This site on HypC, a bacterial [NiFe] hydrogenase maturation protein, poses a mixed chemical problem. An antibody Fv has to cover exposed hydrophobic side chains while accommodating the acidic and basic groups nearby. All structures and binding outcomes described here are computed, not measured.

Target sequence: MCLAIPAKVVTIDRSMAKVDMMGNERVVSIDLVPEVTIGEYVLVHAGFAIGIIDAESAKETEELLLEVAMAYEEE

Starting Fv: VH: EVKLEESGGGLVQPGGSLKLSCAASGFTLSDYMMSWVRQTPDKRLELVAATHEFLGIEYYPDSVKGRFTISRDRAKNTLYLQMSSLKSEDTAMYYCTRDEEDPSQGIEYWGQGTLVTVSA VL: DIVMTQSQKFMSTSVGDRVTVTCKASQNVDNVLAWYQQKPGQSPKGLIYSASSRFSGVPDRFIGSGSGTDFTLTISNVQSGDLAEYFCQQGFDRFTTFGAGTKLELK

Co-folded model of the target and the binder:
């Protein structure tokens, strides 16, 4: 399974969205989830939003990804 | 190390067909946005096909839609561009490209190109 | 389609100079803009992605800036090896488009 990173949709412009991804602003394609709206959370992979998830799931995923990143850095 | 090697270019008459190959090494094709970008004799660069196999993405601009088809062979780690109904304006150097690993930010790797000439 | 305009097709310079290549998008592309260098007989090579980030191995004298619709590539302390053609590219739309190029020539 590919690693997907949660992000909050901040603005939408045509087929692209500006998202807040782990505190960083990114522009991603919403071609695969065109129904998404501002304020919703998405999973991002390869510059694409690939699924819409709820805020609780997004928070849990962010916490897990942070734990993994910190473990790699301690090595 | 990442390498992209195009082949299959040549001289073809209008209305003809040609299949380009891009042998990739150093990475798995299905994990990246892969594209064919052409450079016409006046040096203009133009996307003609893009795909991300894992995400199920295939994009074609209107200038080639219905005439060009991108495909791949996983076993050979090779990308293809099938071109049909070729026109003189399709004459160009064709590059196989891979986007940057952190996606959508630009083309990180370009092949050497393969020349396609469409002439009566 | 998003049209990328490089208003100068040619620019003359001398070794050691500072030169600025411009690129204007017909619509907002945020920071999703790249710059490429192409020397005669070679494939394009990436210089800048995300408007201002350098690809690996690109010297600090190549400086990208801008956002939205107006972008620049500045080359400080021009070297003879920098005499090439420079293209901008937007990746904001699913159909990426390129500028027509700016050729940097020796005075």
């Amino acid at each position: 399974m590919c690693l997907a990173i949660p992000a909050k949709v901040v603005t939408i412009d045509r087929s692209m969205a500006k998202v807040d991804m782990m505190g960083n602003e990114r522009v991603v394609s919403i071609d695969l989830v065109p129904e998404v709206t501002i304020g919703e959370y998405v999973l991002v992979h390869a510059g694409f939003a690939i699924g819409i998830i709820d805020a609780e799931s997004a928070k849990e995923t962010e916490e897990l990804l942070l734990e993994v990143a910190m473990a790699y850095e301690e090595e | 190390e990442v390498k992209l090697e195009e082949s299959g270019g040549g001289l073809v008459q209008p209305g003809g067909s040609l299949k380009l190959s891009c042998a990739a090494s150093g990475f798995t094709l299905s994990d990246y946005m892969m594209s064919w970008v052409r450079q016409t004799p006046d040096k203009r660069l133009e996307l003609v096909a893009a795909t991300h196999e894992f995400l199920g993405i295939e994009y074609y601009p209107d200038s080639v839609k219905g005439r060009f088809t991108i495909s791949r062979d996983r076993a050979k780690n090779t990308l293809y561009l099938q071109m049909s109904s070729l026109k003189s304006e399709d004459t160009a150097m064709y590059y196989c490209t891979r986007d940057e690993e952190d996606p959508s930010q630009g083309i990180e790797y370009w092949g050497q190109g393969t020349l396609v000439t469409v002439s009566a | 389609d998003i049209v990328m305009t490089q208003s100068q097709k040619f620019m003359s310079t001398s070794v050691g100079d500072r030169v600025t290549v411009t690129c204007k998008a017909s619509q907002n592309v945020d920071n999703v803009l790249a710059w490429y260098q192409q020397k005669p007989g070679q494939s394009p090579k990436g210089l800048i992605y995300s408007a201002s980030s350098r690809f690996s191995g690109v010297p600090d004298r190549f400086i990208g800036s801008g956002s939205g619709t107006d972008f620049t590539l500045t080359i400080s302390n021009v070297q003879s090896g920098d005499l090439a053609e420079y293209f901008c590219q937007q990746g904001f739309d699913r159909f990426t488009t390129f500028g027509a190029g700016t050729k940097l020539e020796l005075k």

Numbering is sequential along each chain. Antibody residues are marked HC (heavy chain) or LC (light chain), and unmarked residues belong to HypC. At the start, HC CDR1 and CDR2 gather around Phe48, while LC CDR1 and CDR3 meet the surface running from Asp13 to Lys18, along with Val27. This design is the first lead.

## Candidate 1: HC 55, LC 28 and 30

HC leucine 55 to isoleucine alters a CDR2 residue resting on Leu32 and Phe48. In LC CDR1, asparagine 28 to tyrosine changes a backbone hydrogen-bond partner of Arg14, and aspartate 30 to serine replaces a residue that pairs with Lys18 and touches Val27.

The candidate comes out far behind in the prediction. No reliable pose emerges, so the substitutions cannot be judged separately, though disturbing both chains' contacts at once may be too much.

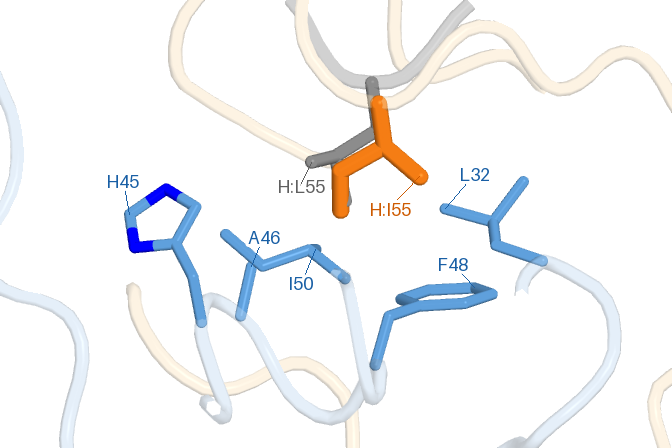
HC leucine 55 to isoleucine near Leu32 and Phe48, with the old side chain gray, the new one orange and target residues blue. The close-ups each come from a single predicted structure, whose polar contacts are dashed; the text follows the consensus of the predictions, so the two can differ.

## Candidate 2: HC 103 and 104, LC 96

HC CDR3 receives proline 103 to threonine and serine 104 to alanine, where the proline lies against Ala46 and the serine grazes Val27. LC threonine 96 to leucine changes a CDR3 residue without steady target contact.

The combination ranks better and becomes the current lead. HC Thr103 brushes Arg26, Ala46 and Gly47, and HC Ala104 brushes Ala46 and Phe48. HC Gln105 gains a hydrogen bond to the Val27 backbone and LC Asn28 one to Asp13, while HC Tyr59 and LC Arg94 release Asp31. Removing proline may let the loop settle differently, but no substitution is isolated.

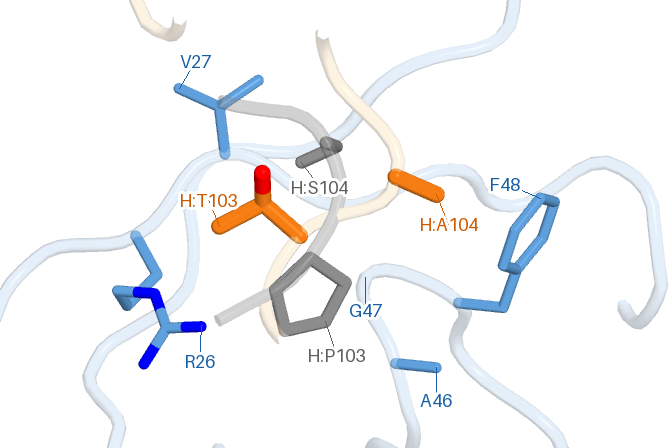
HC proline 103 to threonine and serine 104 to alanine, with Arg26, Ala46, Gly47 and Phe48.

## Candidate 3: HC 103

HC threonine 103 to methionine lengthens a side chain that only skims Arg26, Ala46 and Gly47.

The prediction is essentially unchanged, and the lead stays. Methionine settles against Met21, Arg26 and Gly47, and HC Tyr59 regains its hydrogen bond to Asp31. Ordering such a flexible side chain may cost as much as the extra packing returns.

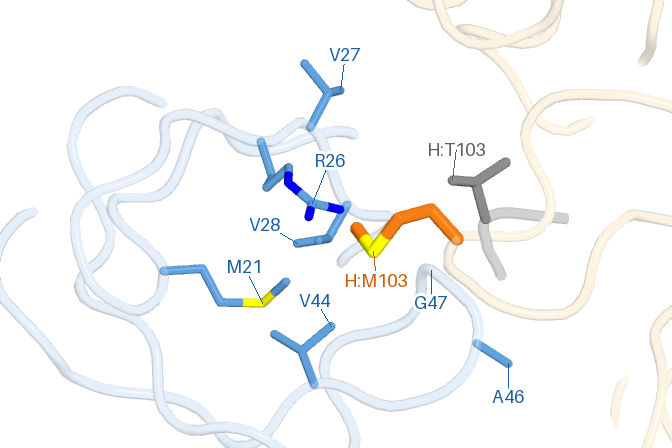
HC threonine 103 to methionine, with Met21, Arg26 and Gly47.

## Candidate 4: LC 53 and 95

LC serine 53 to asparagine falls in CDR2, and LC phenylalanine 95 to leucine in CDR3. Neither original residue touches HypC consistently.

The pair is predicted to stabilize the complex and is carried forward. Neither new residue makes steady contact, but HC Tyr59 and LC Arg94 now lean on Phe48, and HC Thr103 on Arg26. The effect is presumably indirect, perhaps through loop positioning, and could come from either substitution.

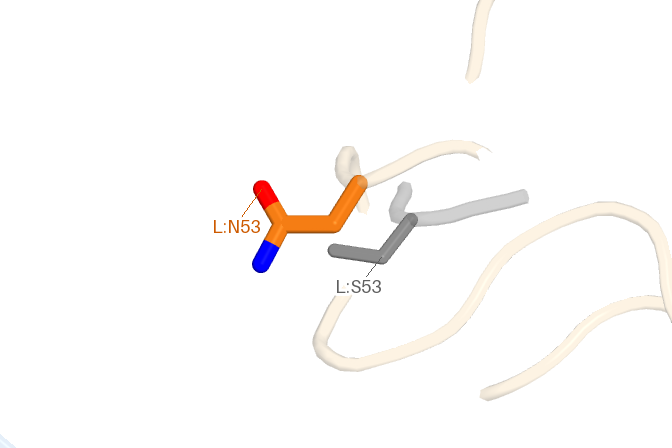
LC serine 53 to asparagine, with no target residue near enough to draw.

## Candidate 5: LC 91

LC glycine 91 to methionine adds a side chain at a CDR3 position that just reaches Met16.

It ranks level with the current lead and is not kept. Methionine also only grazes Met16. HC Asp102 gains a main-chain hydrogen bond with Gly47, but the packing gained in candidate 4 disappears, so the changes may cancel.

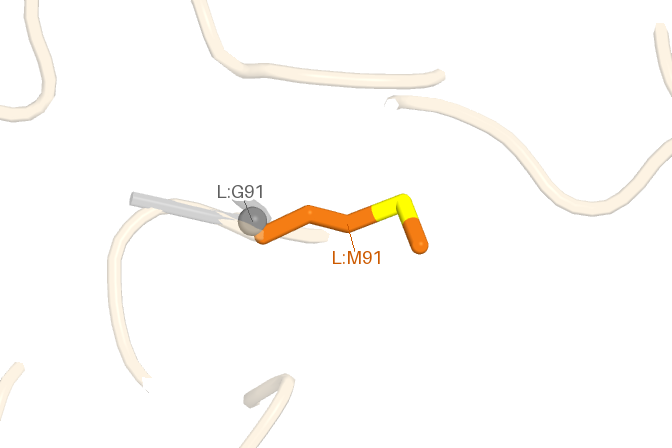
LC glycine 91 to methionine, with no target residue in drawing range.

## Candidate 6: LC 27 and 92

LC glutamine 27 to leucine replaces a CDR1 hydrogen-bond partner of Arg14. LC phenylalanine 92 to arginine replaces a CDR3 ring lying across Asp13, Arg14 and Met16.

This is expected to be a much weaker binder. The arginine forms a salt bridge with Asp13 and contacts Met16 and Val27, but the leucine hardly reaches Arg14, and LC Asn28 loses its hydrogen bonds to Asp13 and Arg14. An exposed ion pair seems poor compensation for the ring and that polar network, though either substitution could dominate.

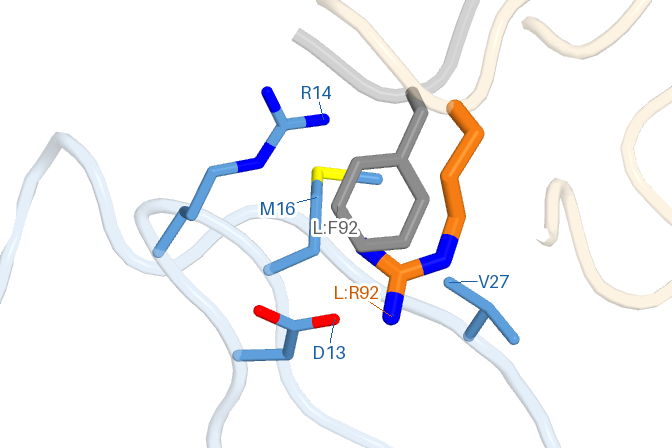
LC phenylalanine 92 to arginine, with Asp13, Arg14, Met16 and Val27.

## Candidate 7: HC 106

HC glycine 106 to leucine changes a CDR3 position with no persistent target contact.

The substitution is expected to enhance affinity, and this becomes the current lead. Leucine itself makes no steady contact. However, HC Asp102 bonds to Gly47 backbone to backbone, HC Ala104 closes on Gly47, and HC Phe54 reaches Met1. HC Asp102 and Thr103 give up their salt bridge and packing with Arg26, and HC Tyr59 leaves Phe48. Replacing glycine plausibly restricts the loop to a shape that suits the Gly47 surface.

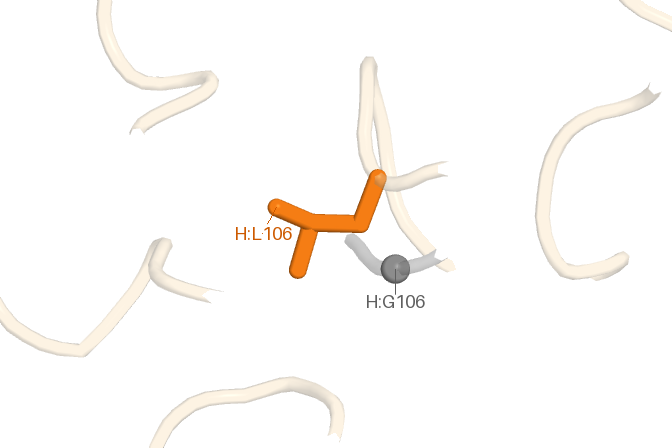
HC glycine 106 to leucine, with no target residue close enough to show.

## Candidate 8: HC 103

HC threonine 103 to valine swaps a hydroxyl for a methyl where the loop lightly touches Ala46 and Gly47.

The ranking holds steady, and threonine is retained. Valine makes the same faint contacts. Together with the methionine result, this suggests a tolerant position whose hydroxyl contributes little.

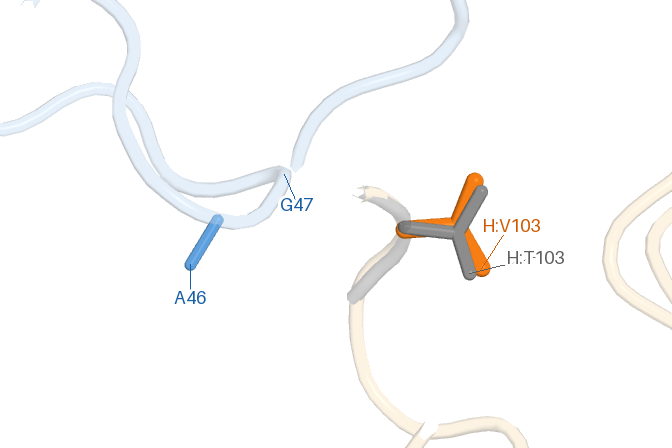
HC threonine 103 to valine beside Ala46 and Gly47.

## Candidate 9: LC 91 and 93

LC glycine 91 to arginine and aspartate 93 to asparagine make CDR3 more positive. The original residues have only glancing contact with Met16 and Ser15, respectively.

Together they are predicted to destabilize the complex severely. The arginine merely brushes Met16, and the asparagine has no steady partner. HC Phe54 loses His45, and HC Asp102 and Ala104 lose their Gly47 contacts. Since methionine was tolerated at LC 91, charge is a likelier problem than bulk alone, but the substitutions are confounded here.

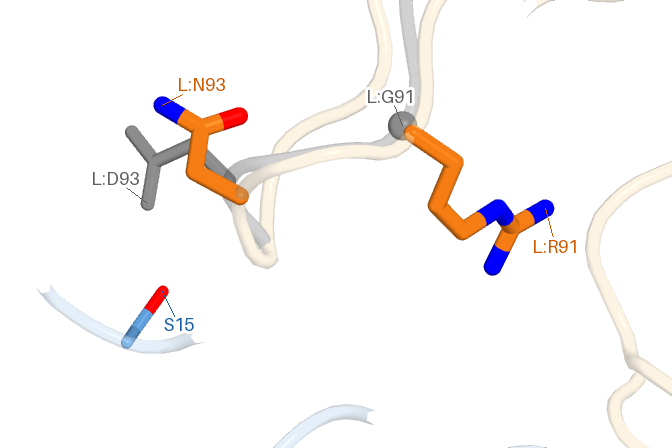
LC glycine 91 to arginine and aspartate 93 to asparagine, with Ser15.

## Candidate 10: LC 30

LC aspartate 30 to leucine removes the carboxylate paired with Lys18 from a residue that also rests on Val27.

Predicted affinity is about the same, and the lead is unchanged. Leucine keeps the Val27 contact, while the salt bridge goes, along with the LC Asn28 bond to Asp13 and HC Phe54 packing on Met1. The ion pair appears replaceable, perhaps because leucine suits the neighboring valine.

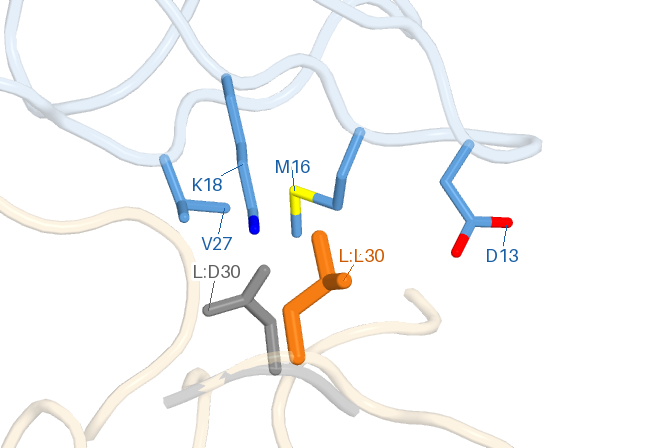
LC aspartate 30 to leucine, with Lys18 and Val27.

## Candidate 11: LC 93

LC aspartate 93 to asparagine is now made alone, neutralizing a residue that skims Ser15.

It comes out behind in the prediction. Asparagine skims Ser15 too, and HC Phe54 slips off Met1, which hardly explains the result. The negative charge may help at longer range or support the loop. The drop is smaller than in candidate 9, suggesting that LC Arg91 added a penalty there.

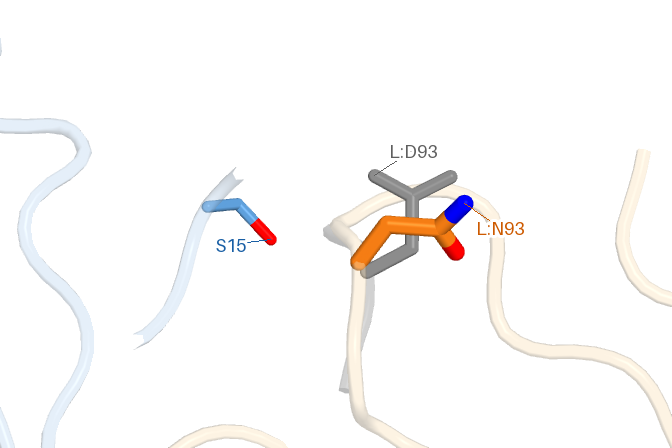
LC aspartate 93 to asparagine next to Ser15.

## Candidate 12: HC 55 and LC 28

HC leucine 55 to threonine shortens a side chain nestled among Leu32, His45 and Phe48. LC asparagine 28 to serine shortens one bonded to Asp13, at a position that also makes a backbone hydrogen bond to Arg14.

The pair is expected to reduce affinity. Threonine keeps Leu32 and Phe48 but loses His45, and serine keeps only the backbone bond. HC Phe54 picks up Ile50, while LC Asp30 loses Val27. Shorter reach at either position could account for the decline.

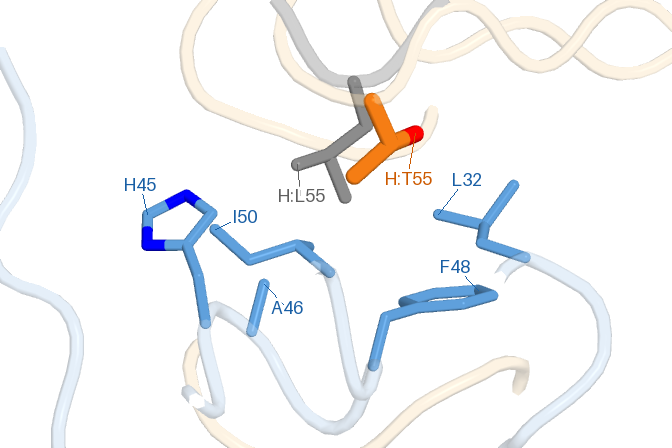
HC leucine 55 to threonine, with Leu32, His45 and Phe48.

## Candidate 13: HC 57, LC 30 and 93

HC isoleucine 57 to phenylalanine enlarges a CDR2 residue contacting Leu32 and Phe48. LC aspartate 30 to serine and aspartate 93 to serine replace residues that meet Lys18 and Val27, and faintly Ser15, respectively.

This candidate ranks worse. The new ring contacts only Phe48, LC Ser30 scarcely reaches Lys18 or Val27, and LC Asn28 lets go of Asp13. LC Ser93 still grazes Ser15. Losing that charge could contribute, as candidate 11 suggests, and so could the thinner packing.

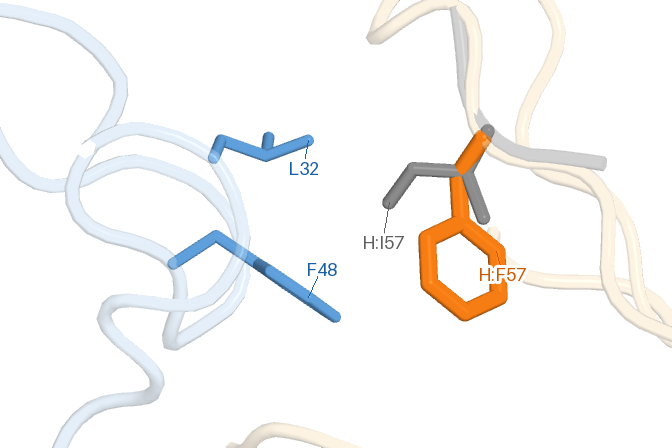
HC isoleucine 57 to phenylalanine, with Leu32 and Phe48.

## Candidate 14: HC 33, LC 30 and 92

HC methionine 33 to proline changes a CDR1 contact with Phe48, and LC aspartate 30 to tyrosine changes the partner of Lys18 and Val27. LC phenylalanine 92 to histidine alters the residue covering Asp13, Arg14 and Met16, which also has a backbone hydrogen bond to Ser15.

The design falls far behind in the prediction, with no dependable binding geometry. Proline could distort its loop, tyrosine could crowd the interface, and histidine is more polar than phenylalanine, but these possibilities cannot be separated.

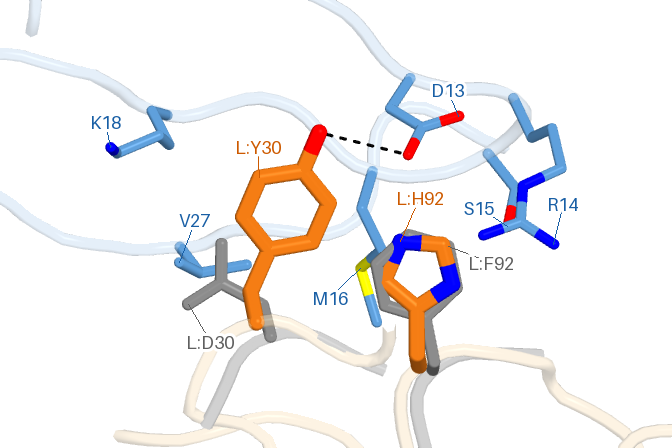
LC phenylalanine 92 to histidine and aspartate 30 to tyrosine, with Asp13, Arg14, Met16, Lys18 and Val27.

## Candidate 15: LC 92 and 94

LC phenylalanine 92 to aspartate puts an acid in place of the ring over Asp13, Arg14 and Met16. LC arginine 94 to glycine removes the CDR3 salt bridge to Asp31.

A far weaker binder is expected, and its placement on HypC is uncertain. Lost packing, repulsion from Asp13 and a looser loop are all plausible causes.

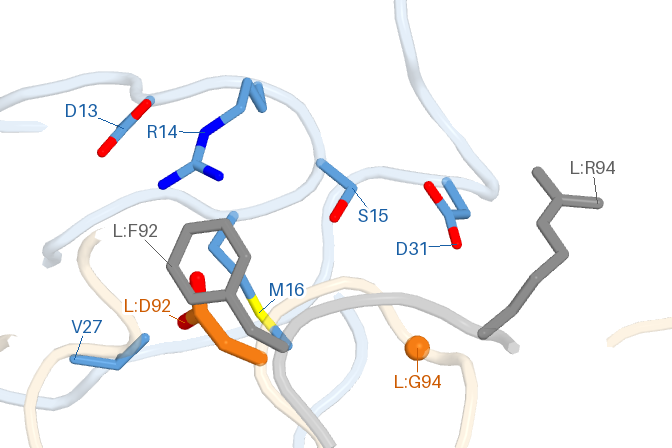
LC phenylalanine 92 to aspartate and arginine 94 to glycine, overlaid on the lead's pose, with Asp13, Arg14, Met16 and Asp31.

## What HypC asks of a binder

Candidate 7 is the best design overall, ranking far better than the start, with a confidently predicted interface. It carries HC Thr103, Ala104 and Leu106, and LC Asn53, Leu95 and Leu96.

Final Fv: VH: EVKLEESGGGLVQPGGSLKLSCAASGFTLSDYMMSWVRQTPDKRLELVAATHEFLGIEYYPDSVKGRFTISRDRAKNTLYLQMSSLKSEDTAMYYCTRDEEDTAQLIEYWGQGTLVTVSA VL: DIVMTQSQKFMSTSVGDRVTVTCKASQNVDNVLAWYQQKPGQSPKGLIYSASNRFSGVPDRFIGSGSGTDFTLTISNVQSGDLAEYFCQQGFDRLLTFGAGTKLELK

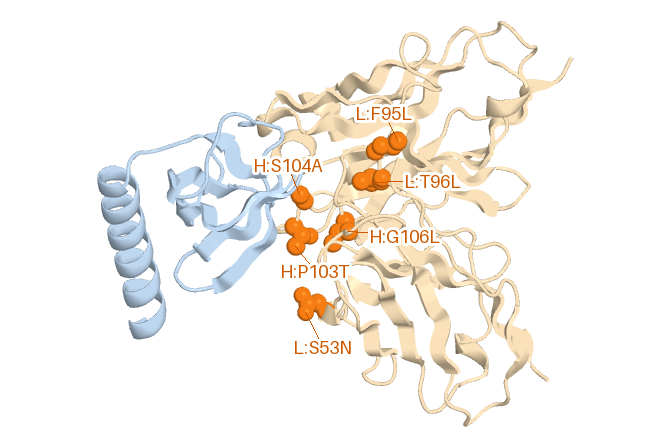
The final complex, with HypC pale blue, the Fv pale orange and side chains that differ from the start as orange spheres.

The predictions favor a hydrophobic collar around Phe48. HC Met33, Leu55 and Ile57 supply it, helped by HC Ala104 and Gln105, while HC Phe54 covers Met1, Cys2 and His45. HC CDR3 meets Gly47 through the HC Asp102 backbone and the small HC Ala104, with leucine preferred to glycine behind them at HC 106. HC 103 accepts threonine, valine or methionine.

On the light chain, the favored arrangement has an aromatic ring at LC 92 and nonpolar LC Val32 against Met16, amides at LC 27 and 28 bonding to Arg14 and Asp13, aspartate at LC 93, and LC Arg94 facing Asp31. LC 30 can be aspartate or leucine, both of which keep contact with Val27.

The predictions argue against neutralizing LC Asp93 and probably against arginine at LC 91. They also disfavor replacing LC Phe92 with polar or charged residues, reshaping the collar or changing the CDR1 amides, although those substitutions were tested only in combination. Extra contacts or a new salt bridge do not guarantee a predicted gain, and the favored substitutions lie mostly at the edge of the interface or behind it, leaving the main contact residues in place.